The surface that this binder covered was a mostly helical face of FliS, a flagellar export chaperone, here from Micrococcales. Leucine, isoleucine and tryptophan side chains formed a hydrophobic stretch, with acidic and polar residues along its margins. A minibinder of 69 residues lay against it.

The target sequence, possibly one domain of the protein, was: MSASPARLLVMLYDRLLLDLARAQTAQQSESWEVARENLLHAQDIIGELAGSLNVDAWDGAQNLLGIYNYTGTALMNANIYRNVELTRECITILEPLRQSWHDAAAQPLASAPIGHLGTLA

The starting binder was: ESLIEEFMRLFAKLLELIVEYIEIRREEKEDEDDEEKKERLKELREIIKAYIQAFKNIFKELAEKEKEQ

Structure prediction before any mutation:
């Protein structure tokens, strides 16, 4: 049974925020290789989200792309400069989006519009 | 206006707030002592939380209407 587009979006956000939490913990304990692995994987997920986004589909798409671009750059800098505050900032920015997708994906009637918003198949 | 359309409109507003948060955070890093920016960031976090609660209320109402039908 394949996942719906809205559920796939939620799964990507869940993994993204898990990667960031693991990176934050690793940075705080100076486990820099573990931090790097999680930050690179998080950057990959952000790139997938940005690449799948249809920027012309709805009024918020340009702003969402901007958020993805900012957080992707911030995570790259968090890795390069070993800066846990940039990782924490990305969590602050992205967690509300994750919550919004979770709430929307729980509703069968909302799942199709949410797939459209995020442009995930 | 349907509840789903209301959600989509409010979600776009949430994204505008997050972009404002990002811009202020960038400016705050340039001037660490700007208390007005710190207060606005705190205010934005509270407004964002309110939007998340509004989304939960919208989808709670939608689920209740579906059960009534």
């Amino acid at each position: 049974m394949s996942a719906s587009p809205a559920r796939l979006l939620v799964m990507l956000y869940d993994r993204l925020l898990l990667d960031l939490a693991r990176a934050q913990t690793a940075q705080q304990s100076e486990s820099w290789e573990v931090a790097r692995e999680n930050l690179l994987h998080a950057q990959d997920i952000i790139g997938e989200l940005a690449g799948s986004l249809n920027v012309d589909a709805w009024d918020g798409a340009q702003n969402l792309l901007g958020i993805y671009n900012y957080t992707g750059t911030a995570l790259m800098n968090a890795n390069i400069y070993r800066n846990v505050e940039l990782t924490r900032e990305c969590i602050t920015i992205l967690e509300p989006l994750r919550q919004s997708w979770h709430d929307a994906a729980a509703q069968p009637l909302a799942s199709a519009p949410i797939g459209h918003l995020g442009t995930l198949a | 206006e349907s509840l789903i359309e209301e959600f989509m409109r409010l979600f776009a507003k949430l994204l505008e707030l997050i972009v404002e948060y990002i811009e202020i955070r960038r400016e705050e890093k340039e001037d660490e002592d700007d208390e007005e920016k710190k207060e606005r960031l705190k205010e934005l976090r509270e407004i964002i939380k309110a939007y998340i609660q509004a989304f939960k209320n919208i989808f709670k109402e939608l689920a209740e209407k579906e059960k009534e039908q």

The binder's first helix ran past the target's Trp58, Ile67, Tyr70 and Leu97, while its second lay along Pro96, Ser100 and Asp103. Each mutant was built on the working design, the best one so far, and compared with it. All the structures and outcomes we will discuss were computed, and none was measured in a laboratory.

## Mutant 1: positions 19 and 22

V19F with I22Y, on the first helix, was expected to weaken binding greatly. The binder's Val19 had rested on target Asn63 and Ile67, and its Ile22 on target Ile67, Tyr70 and Ile93. With aromatic rings in their place, no reliable bound arrangement emerged. Perhaps there was too little room, though either substitution could have been responsible.

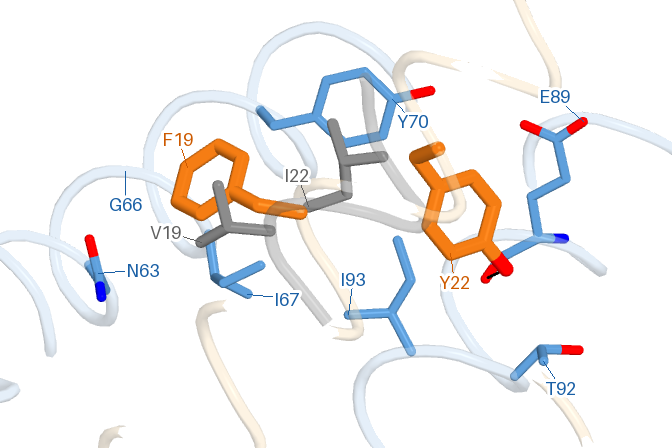
I22Y and V19F near target Asn63, Ile67, Tyr70 and Ile93, with old side chains gray, new ones orange and target residues blue. Throughout, dashed lines are the polar contacts of just the one model drawn; the discussion ignores those that don't recur across predictions.

## Mutant 2: positions 48, 55 and 59

The model suggested that I48L, F55Y and F59L, on the second helix, left affinity far lower. Binder residue 48 let go of target Pro96, while the new tyrosine still met target Ser100. Where the binder's Phe59 had spanned target Asp103, Ala104 and Gln107, leucine reached only Asp103. Thinner packing along this helix was a plausible cause.

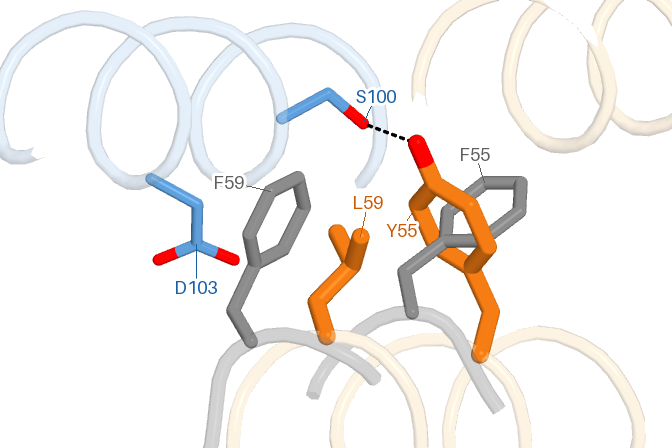
F59L and F55Y beside target Ser100 and Asp103, with the old binder laid onto the new pose.

## Mutant 3: positions 4, 15, 26 and 63

Scoring placed I4V, L15I, R26M and A63I far below the working design in predicted binding. Binder residue 15 exchanged target Trp58 and Gly60 for Asn63 and Leu97, and residue 4 moved from target Pro113 to His116. The binder's Met26 kept target Tyr70, and its Ile63 settled against target Gln107 and Pro108. These exchanges did not explain so large a drop.

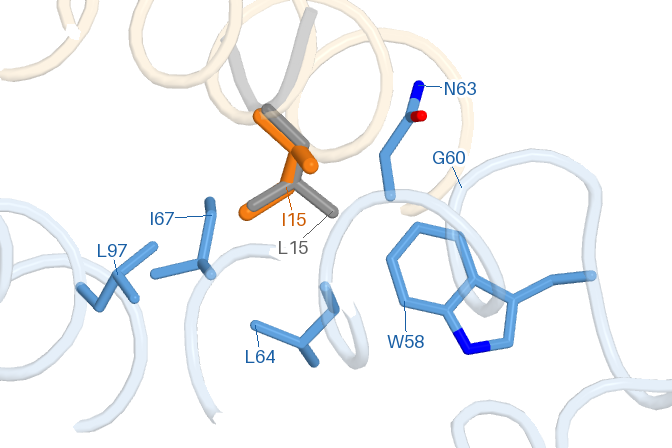
L15I among target Trp58, Gly60, Asn63, Leu64, Ile67 and Leu97.

## Mutant 4: positions 7, 18, 55 and 63

F7R, I18Q, F55M and A63S were expected to weaken binding severely. The binder's Phe7 had covered target Ala104 and Ile114, whereas arginine lay against Asp103. Binder residue 18 left target Ile67 and Leu97 and hydrogen-bonded to the backbone of Ile93. The binder's Met55 only grazed target Ser100, and its Ser63 had no lasting partner. The new hydrogen bond apparently could not repay the lost hydrophobic packing.

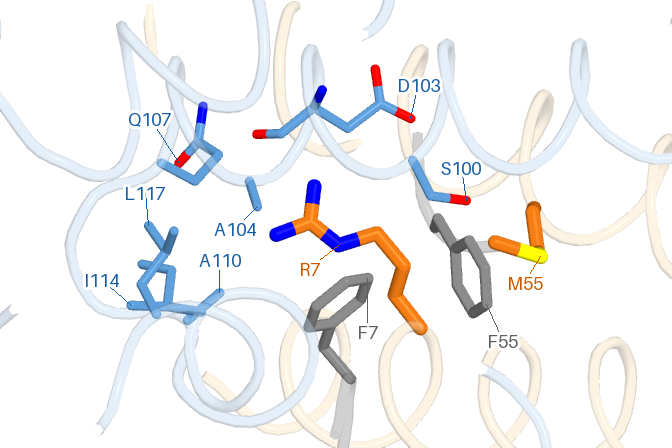
F7R and F55M near target Ser100, Asp103, Ala104 and Ile114.

## Mutant 5: positions 25 and 29

The model suggested that R25K and K29R, late in the first helix, left affinity higher. The original side chains had formed salt bridges with target Glu89. Now the binder's Lys25 simply leaned on that glutamate, while its Arg29 hydrogen-bonded to target Tyr70, perhaps helped by arginine's long reach. The binder's Ile52 also picked up target Gln99. This mutant became the working design.

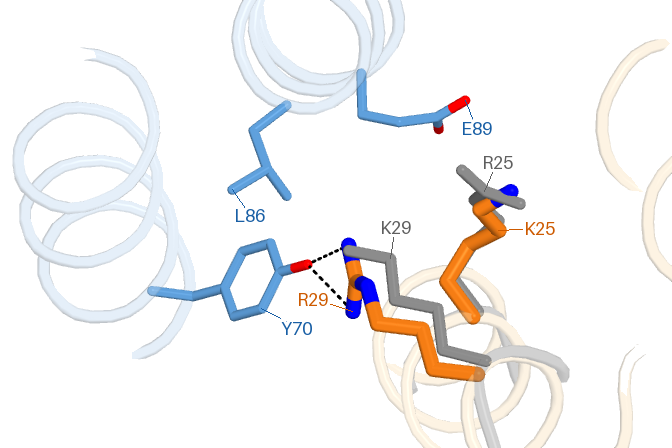
K29R and R25K near target Tyr70, Leu86 and Glu89.

## Mutant 6: positions 11 and 59

Scoring put F11W with F59L far beneath the working design in predicted affinity. The binder's Phe11 had sat among target Trp58, Leu97, Ser100 and Trp101. Tryptophan kept those neighbors and hydrogen-bonded to Ser100, and leucine at 59 kept its partners too. But binder Leu15 lost target Ile67, and binder Lys56 lost its salt bridge to target Asp103. The larger ring may have displaced the helices.

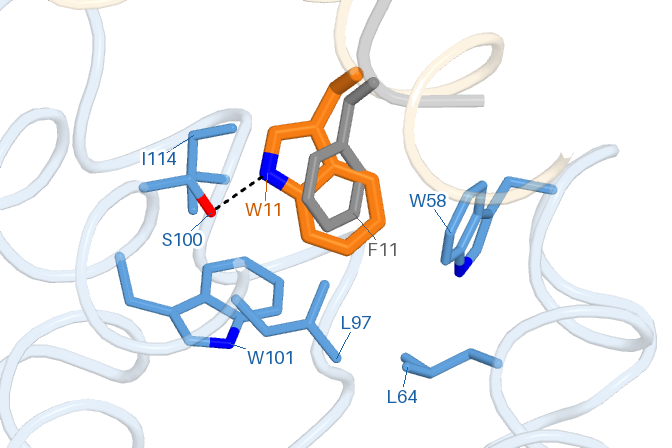
F11W among target Trp58, Leu97, Ser100 and Trp101.

## Mutant 7: positions 3, 26 and 55

L3V, R26V and F55I were expected to improve binding. Binder residue 3 stayed clear of the target, while the binder's Val26 and Ile55 kept target Tyr70 and Ser100, respectively. Compact, branched side chains seemed sufficient there. Binder Leu15 gained target Leu97, but other packing was lost, so the contacts gave no clear reason for the improvement. All three substitutions were carried forward.

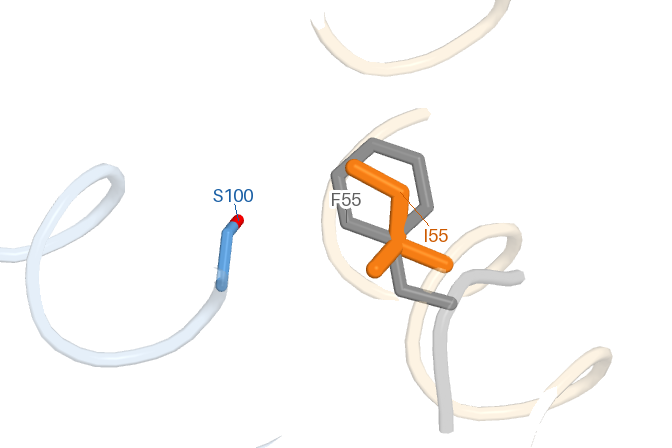
F55I beside target Ser100.

## Mutant 8: positions 4, 25, 62 and 66

The model suggested that I4A, K25R, L62A and E66A left affinity about where it was. Binder residue 4 kept target Pro113 but lost His116, and arginine at 25 restored a salt bridge to target Glu89. Binder residues 62 and 66 gave up packing on target Gln107 and a faint touch on Pro108. These peripheral changes either mattered little or canceled, and the working design stood.

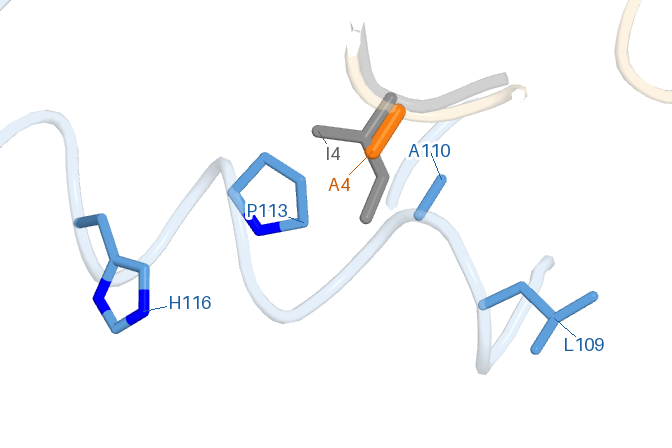
I4A near target Pro113 and His116.

## Mutant 9: positions 59 and 66

Scoring placed F59N with E66H far below the working design in predicted binding. The binder's Asn59 kept target Asp103 and Gln107, adding a backbone hydrogen bond to the latter, but lost Ala104. Its His66 rested on target Pro108. A small amide was probably a poor replacement for phenylalanine's broad nonpolar face, although it was not tested alone.

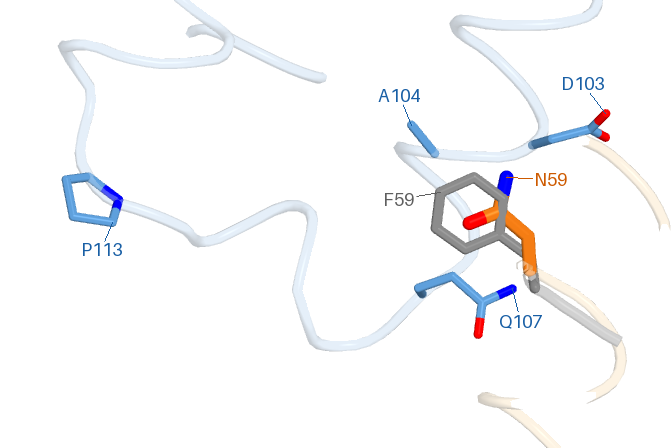
F59N near target Asp103, Ala104 and Gln107.

## Mutant 10: positions 4, 11, 19 and 59

I4V, F11D, V19S and F59T were expected to weaken binding drastically. The model could not dock this mutant with confidence, so only the old contacts could guide us. Aspartate at binder position 11 would have put a charge against target Trp58, Leu97 and Trp101, where shedding water is costly. Serine and threonine also removed nonpolar surface, so the blame could have been shared.

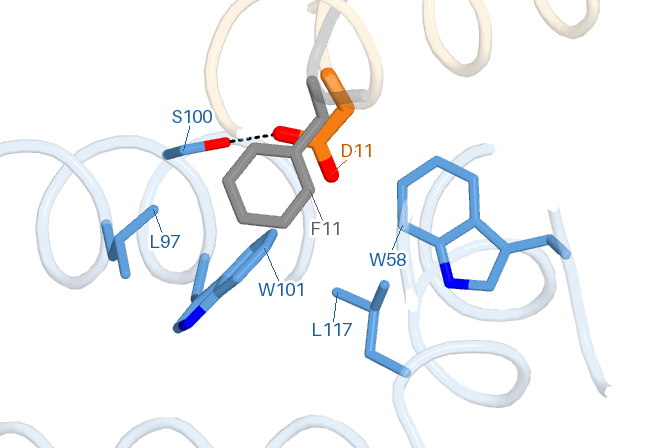
F11D with target Trp58, Leu97, Ser100 and Trp101.

## Mutant 11: positions 4 and 25

The model suggested that I4A with K25R left affinity essentially unchanged. Again the binder's Ala4 touched target Pro113 without His116, and its Arg25 paired with target Glu89. Mutant 8 had differed only by L62A and E66A, so that pair appeared to cost little. Neither substitution here was adopted.

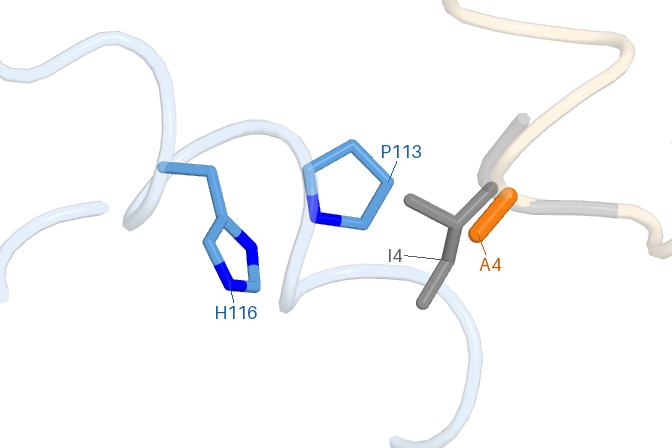
I4A beside target Pro113 and His116.

## Mutant 12: positions 19, 22 and 62

Scoring put V19M, I22P and L62K far under the working design in predicted affinity. No trustworthy complex was found. The binder's Ile22 had lain against target Tyr70 and Ile93, and proline, lacking a backbone amide hydrogen, may have kinked the helix there. Methionine at 19, facing target Asn63 and Ile67, and lysine at 62, near target Gln107, could also have contributed.

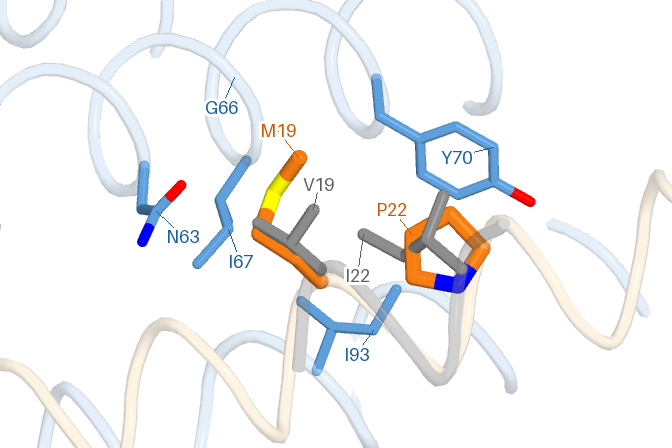
V19M and I22P with target Asn63, Ile67, Tyr70 and Ile93.

## Mutant 13: positions 12 and 18

A12K with I18V was expected to leave binding much as it was. The binder's Ala12 had only brushed the target, whereas lysine lay on target Trp58 and formed a salt bridge with Asp59. Valine at 18 kept target Ile67 and added Ile93. An exposed salt bridge competes with water, which might explain the lack of benefit. The working design was retained.

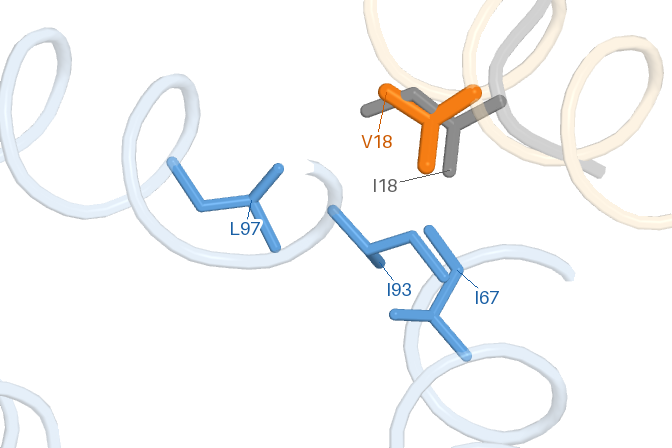
I18V among target Ile67, Ile93 and Leu97.

## Mutant 14: positions 15, 22, 52 and 66

The model suggested that L15K, I22G, I52S and E66H left affinity much lower. It found no dependable way to seat the binder. Lysine brought charge to where the binder's Leu15 had met target Trp58, Leu64, Ile67 and Leu97. Glycine removed the side chain facing target Tyr70 and Ile93, and serine shrank the one on target Pro96. Any of these could have undone the interface.

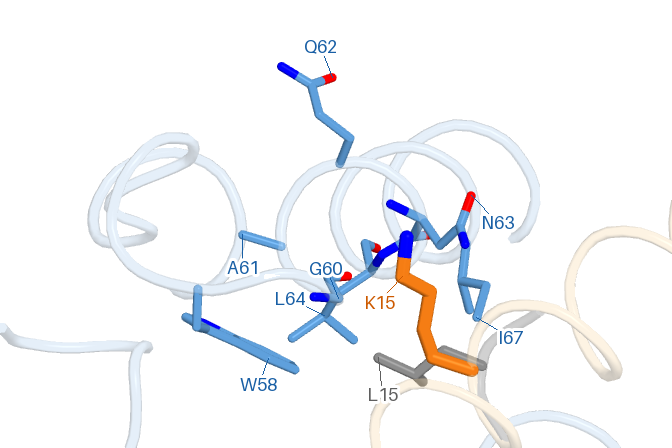
L15K near target Trp58, Leu64 and Ile67, with the mutant laid onto the earlier design's pose.

## Mutant 15: positions 7, 26 and 59

Scoring placed F7W, V26A and F59Y far below the working design in predicted binding. The binder's Trp7 kept phenylalanine's partners and added target Leu120, and its Tyr59 retained target Asp103, Ala104 and Gln107. However, binder Ala26 no longer reached target Tyr70, Ile55 left target Ser100, and the Lys56 salt bridge to target Asp103 broke. The bulkier rings may have shifted the second helix.

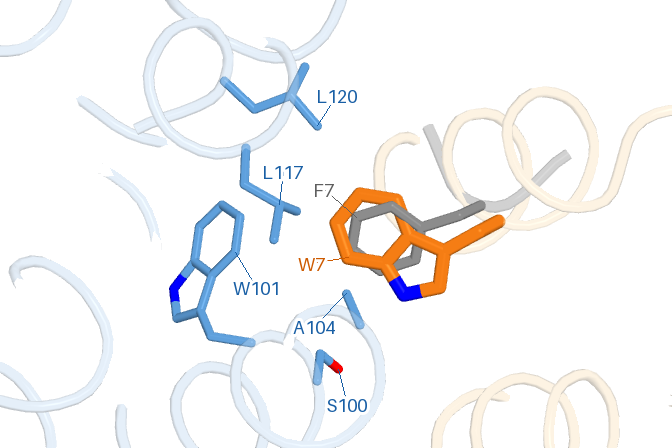
F7W among target Ser100, Trp101, Ala104, Leu117 and Leu120.

## Mutant 16: positions 16 and 19

E16I with V19I was expected to leave binding about the same. Binder residue 16 still only skimmed target Asn63, and isoleucine at 19 met target Asn63 and Ile67, as valine had. That site seemed to accept a little more bulk when the branched shape was preserved. The pair was not carried forward.

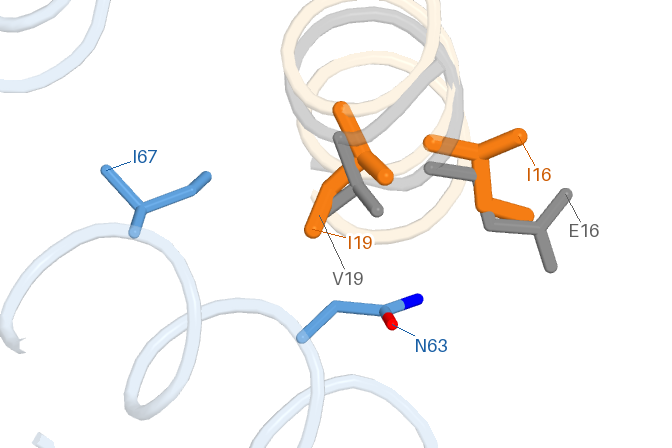
V19I and E16I beside target Asn63 and Ile67.

## Mutant 17: positions 11 and 59

The model suggested that F11Y with F59K left affinity lower. The binder's Tyr11 kept phenylalanine's neighbors and hydrogen-bonded to target Trp101. Its Lys59 lay on target Gln107 and Pro108, abandoning Asp103 and Ala104, and the salt bridge from binder Lys56 to target Asp103 disappeared. Once more, an added hydrogen bond did not seem to offset losses along the second helix.

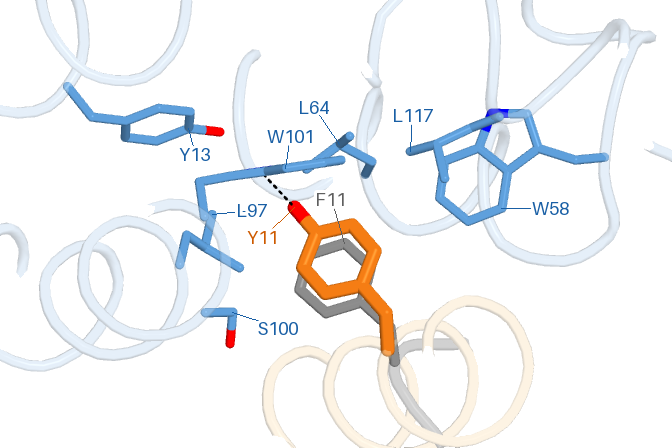
F11Y among target Trp58, Leu97, Ser100 and Trp101.

## Mutant 18: positions 11, 15, 19 and 60

Scoring put F11M, L15I, V19I and K60I above the working design in predicted affinity. The binder's Met11 kept target Trp58, Leu97, Ser100 and Trp101, and its Ile15 exchanged target Gly60 for Asn63. Binder Ile19 held valine's contacts, while Ile60 stayed off the interface. Binder Ala12, Leu14 and Ile18 gained target Trp58, Pro96 and Ile93, respectively. Flexible methionine may have let the helix settle, though no substitution was isolated, and L15I had also appeared in the poorly ranked mutant 3. This became the working design.

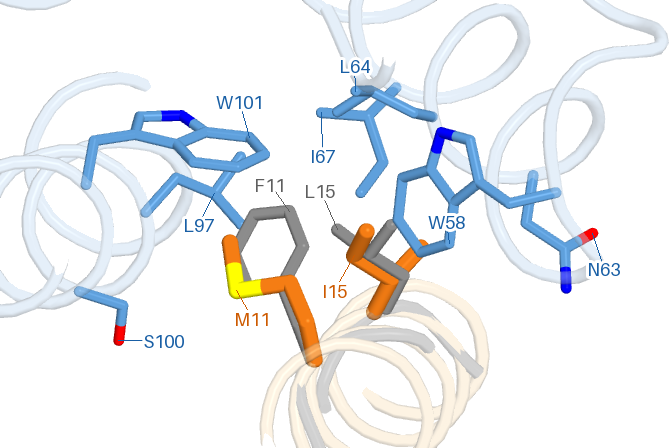
L15I and F11M among target Trp58, Asn63, Leu64, Ile67, Leu97 and Trp101.

## Mutant 19: positions 8 and 59

M8F with F59L was expected to weaken binding. The binder's Phe8 added target His116 to methionine's partners, Trp58 and Leu120, and its Leu59 exchanged target Ile114 for Pro113. Binder Ile55 lost target Ser100, and binder Lys56 lost its salt bridge to target Asp103. A loosened second helix was a possible cause, and the working design stayed.

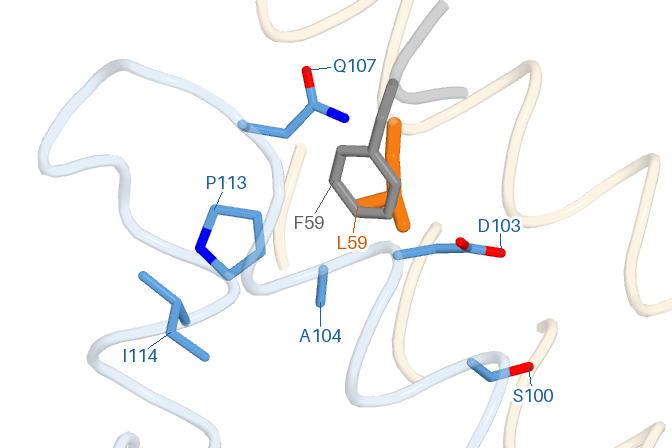
F59L near target Asp103, Ala104, Gln107, Pro113 and Ile114.

## What the predictions favored

The best design overall was mutant 18, predicted to bind far better than the start, with a confidently modelled interface. It carried L3V, F11M, L15I, V19I, R25K, R26V, K29R, F55I and K60I.

Its sequence was: ESVIEEFMRLMAKLIELIIEYIEIKVEEREDEDDEEKKERLKELREIIKAYIQAIKNIFIELAEKEKEQ

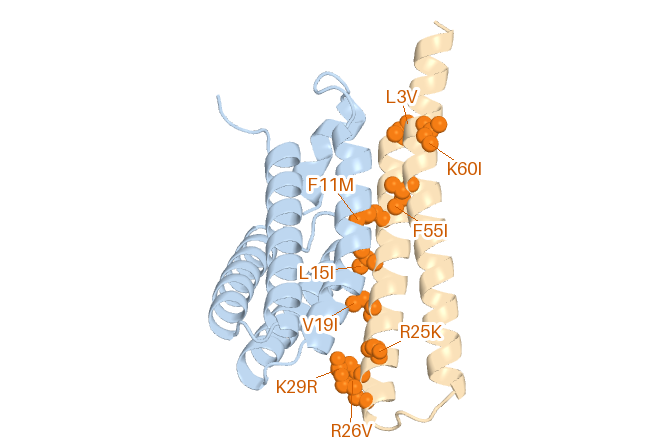
The whole final complex, with the target pale blue, the binder pale orange and side chains that differ from the start as orange spheres.

The predictions favored a nonpolar stripe along the binder's first helix. That meant phenylalanine at 7 against target Trp101 and Ala104, methionine or phenylalanine at 11 between target Trp58 and Leu97, and branched aliphatic residues at 15, 18, 19 and 22 along target Ile67 and Ile93. Further along, valine at 26 and arginine at 29 suited target Tyr70, with the arginine also pairing with target Glu89.

On the second helix, they favored isoleucines at 48, 52 and 55 over target Pro96 and Ser100, lysine at 56 opposite target Asp103, and phenylalanine at 59 across target Ala104 and Gln107. Every mutant that replaced that phenylalanine ranked lower, though each carried other changes too.

Binder positions 4, 12, 16, 62 and 66 looked more forgiving. The things to avoid, as far as these combined substitutions could show, were charged or polar side chains in the hydrophobic stripe, larger rings at 7 and 11, aromatics at 19 and 22, and proline or glycine at 22. On this surface, the predictions favored well-fitted nonpolar packing over extra hydrogen bonds.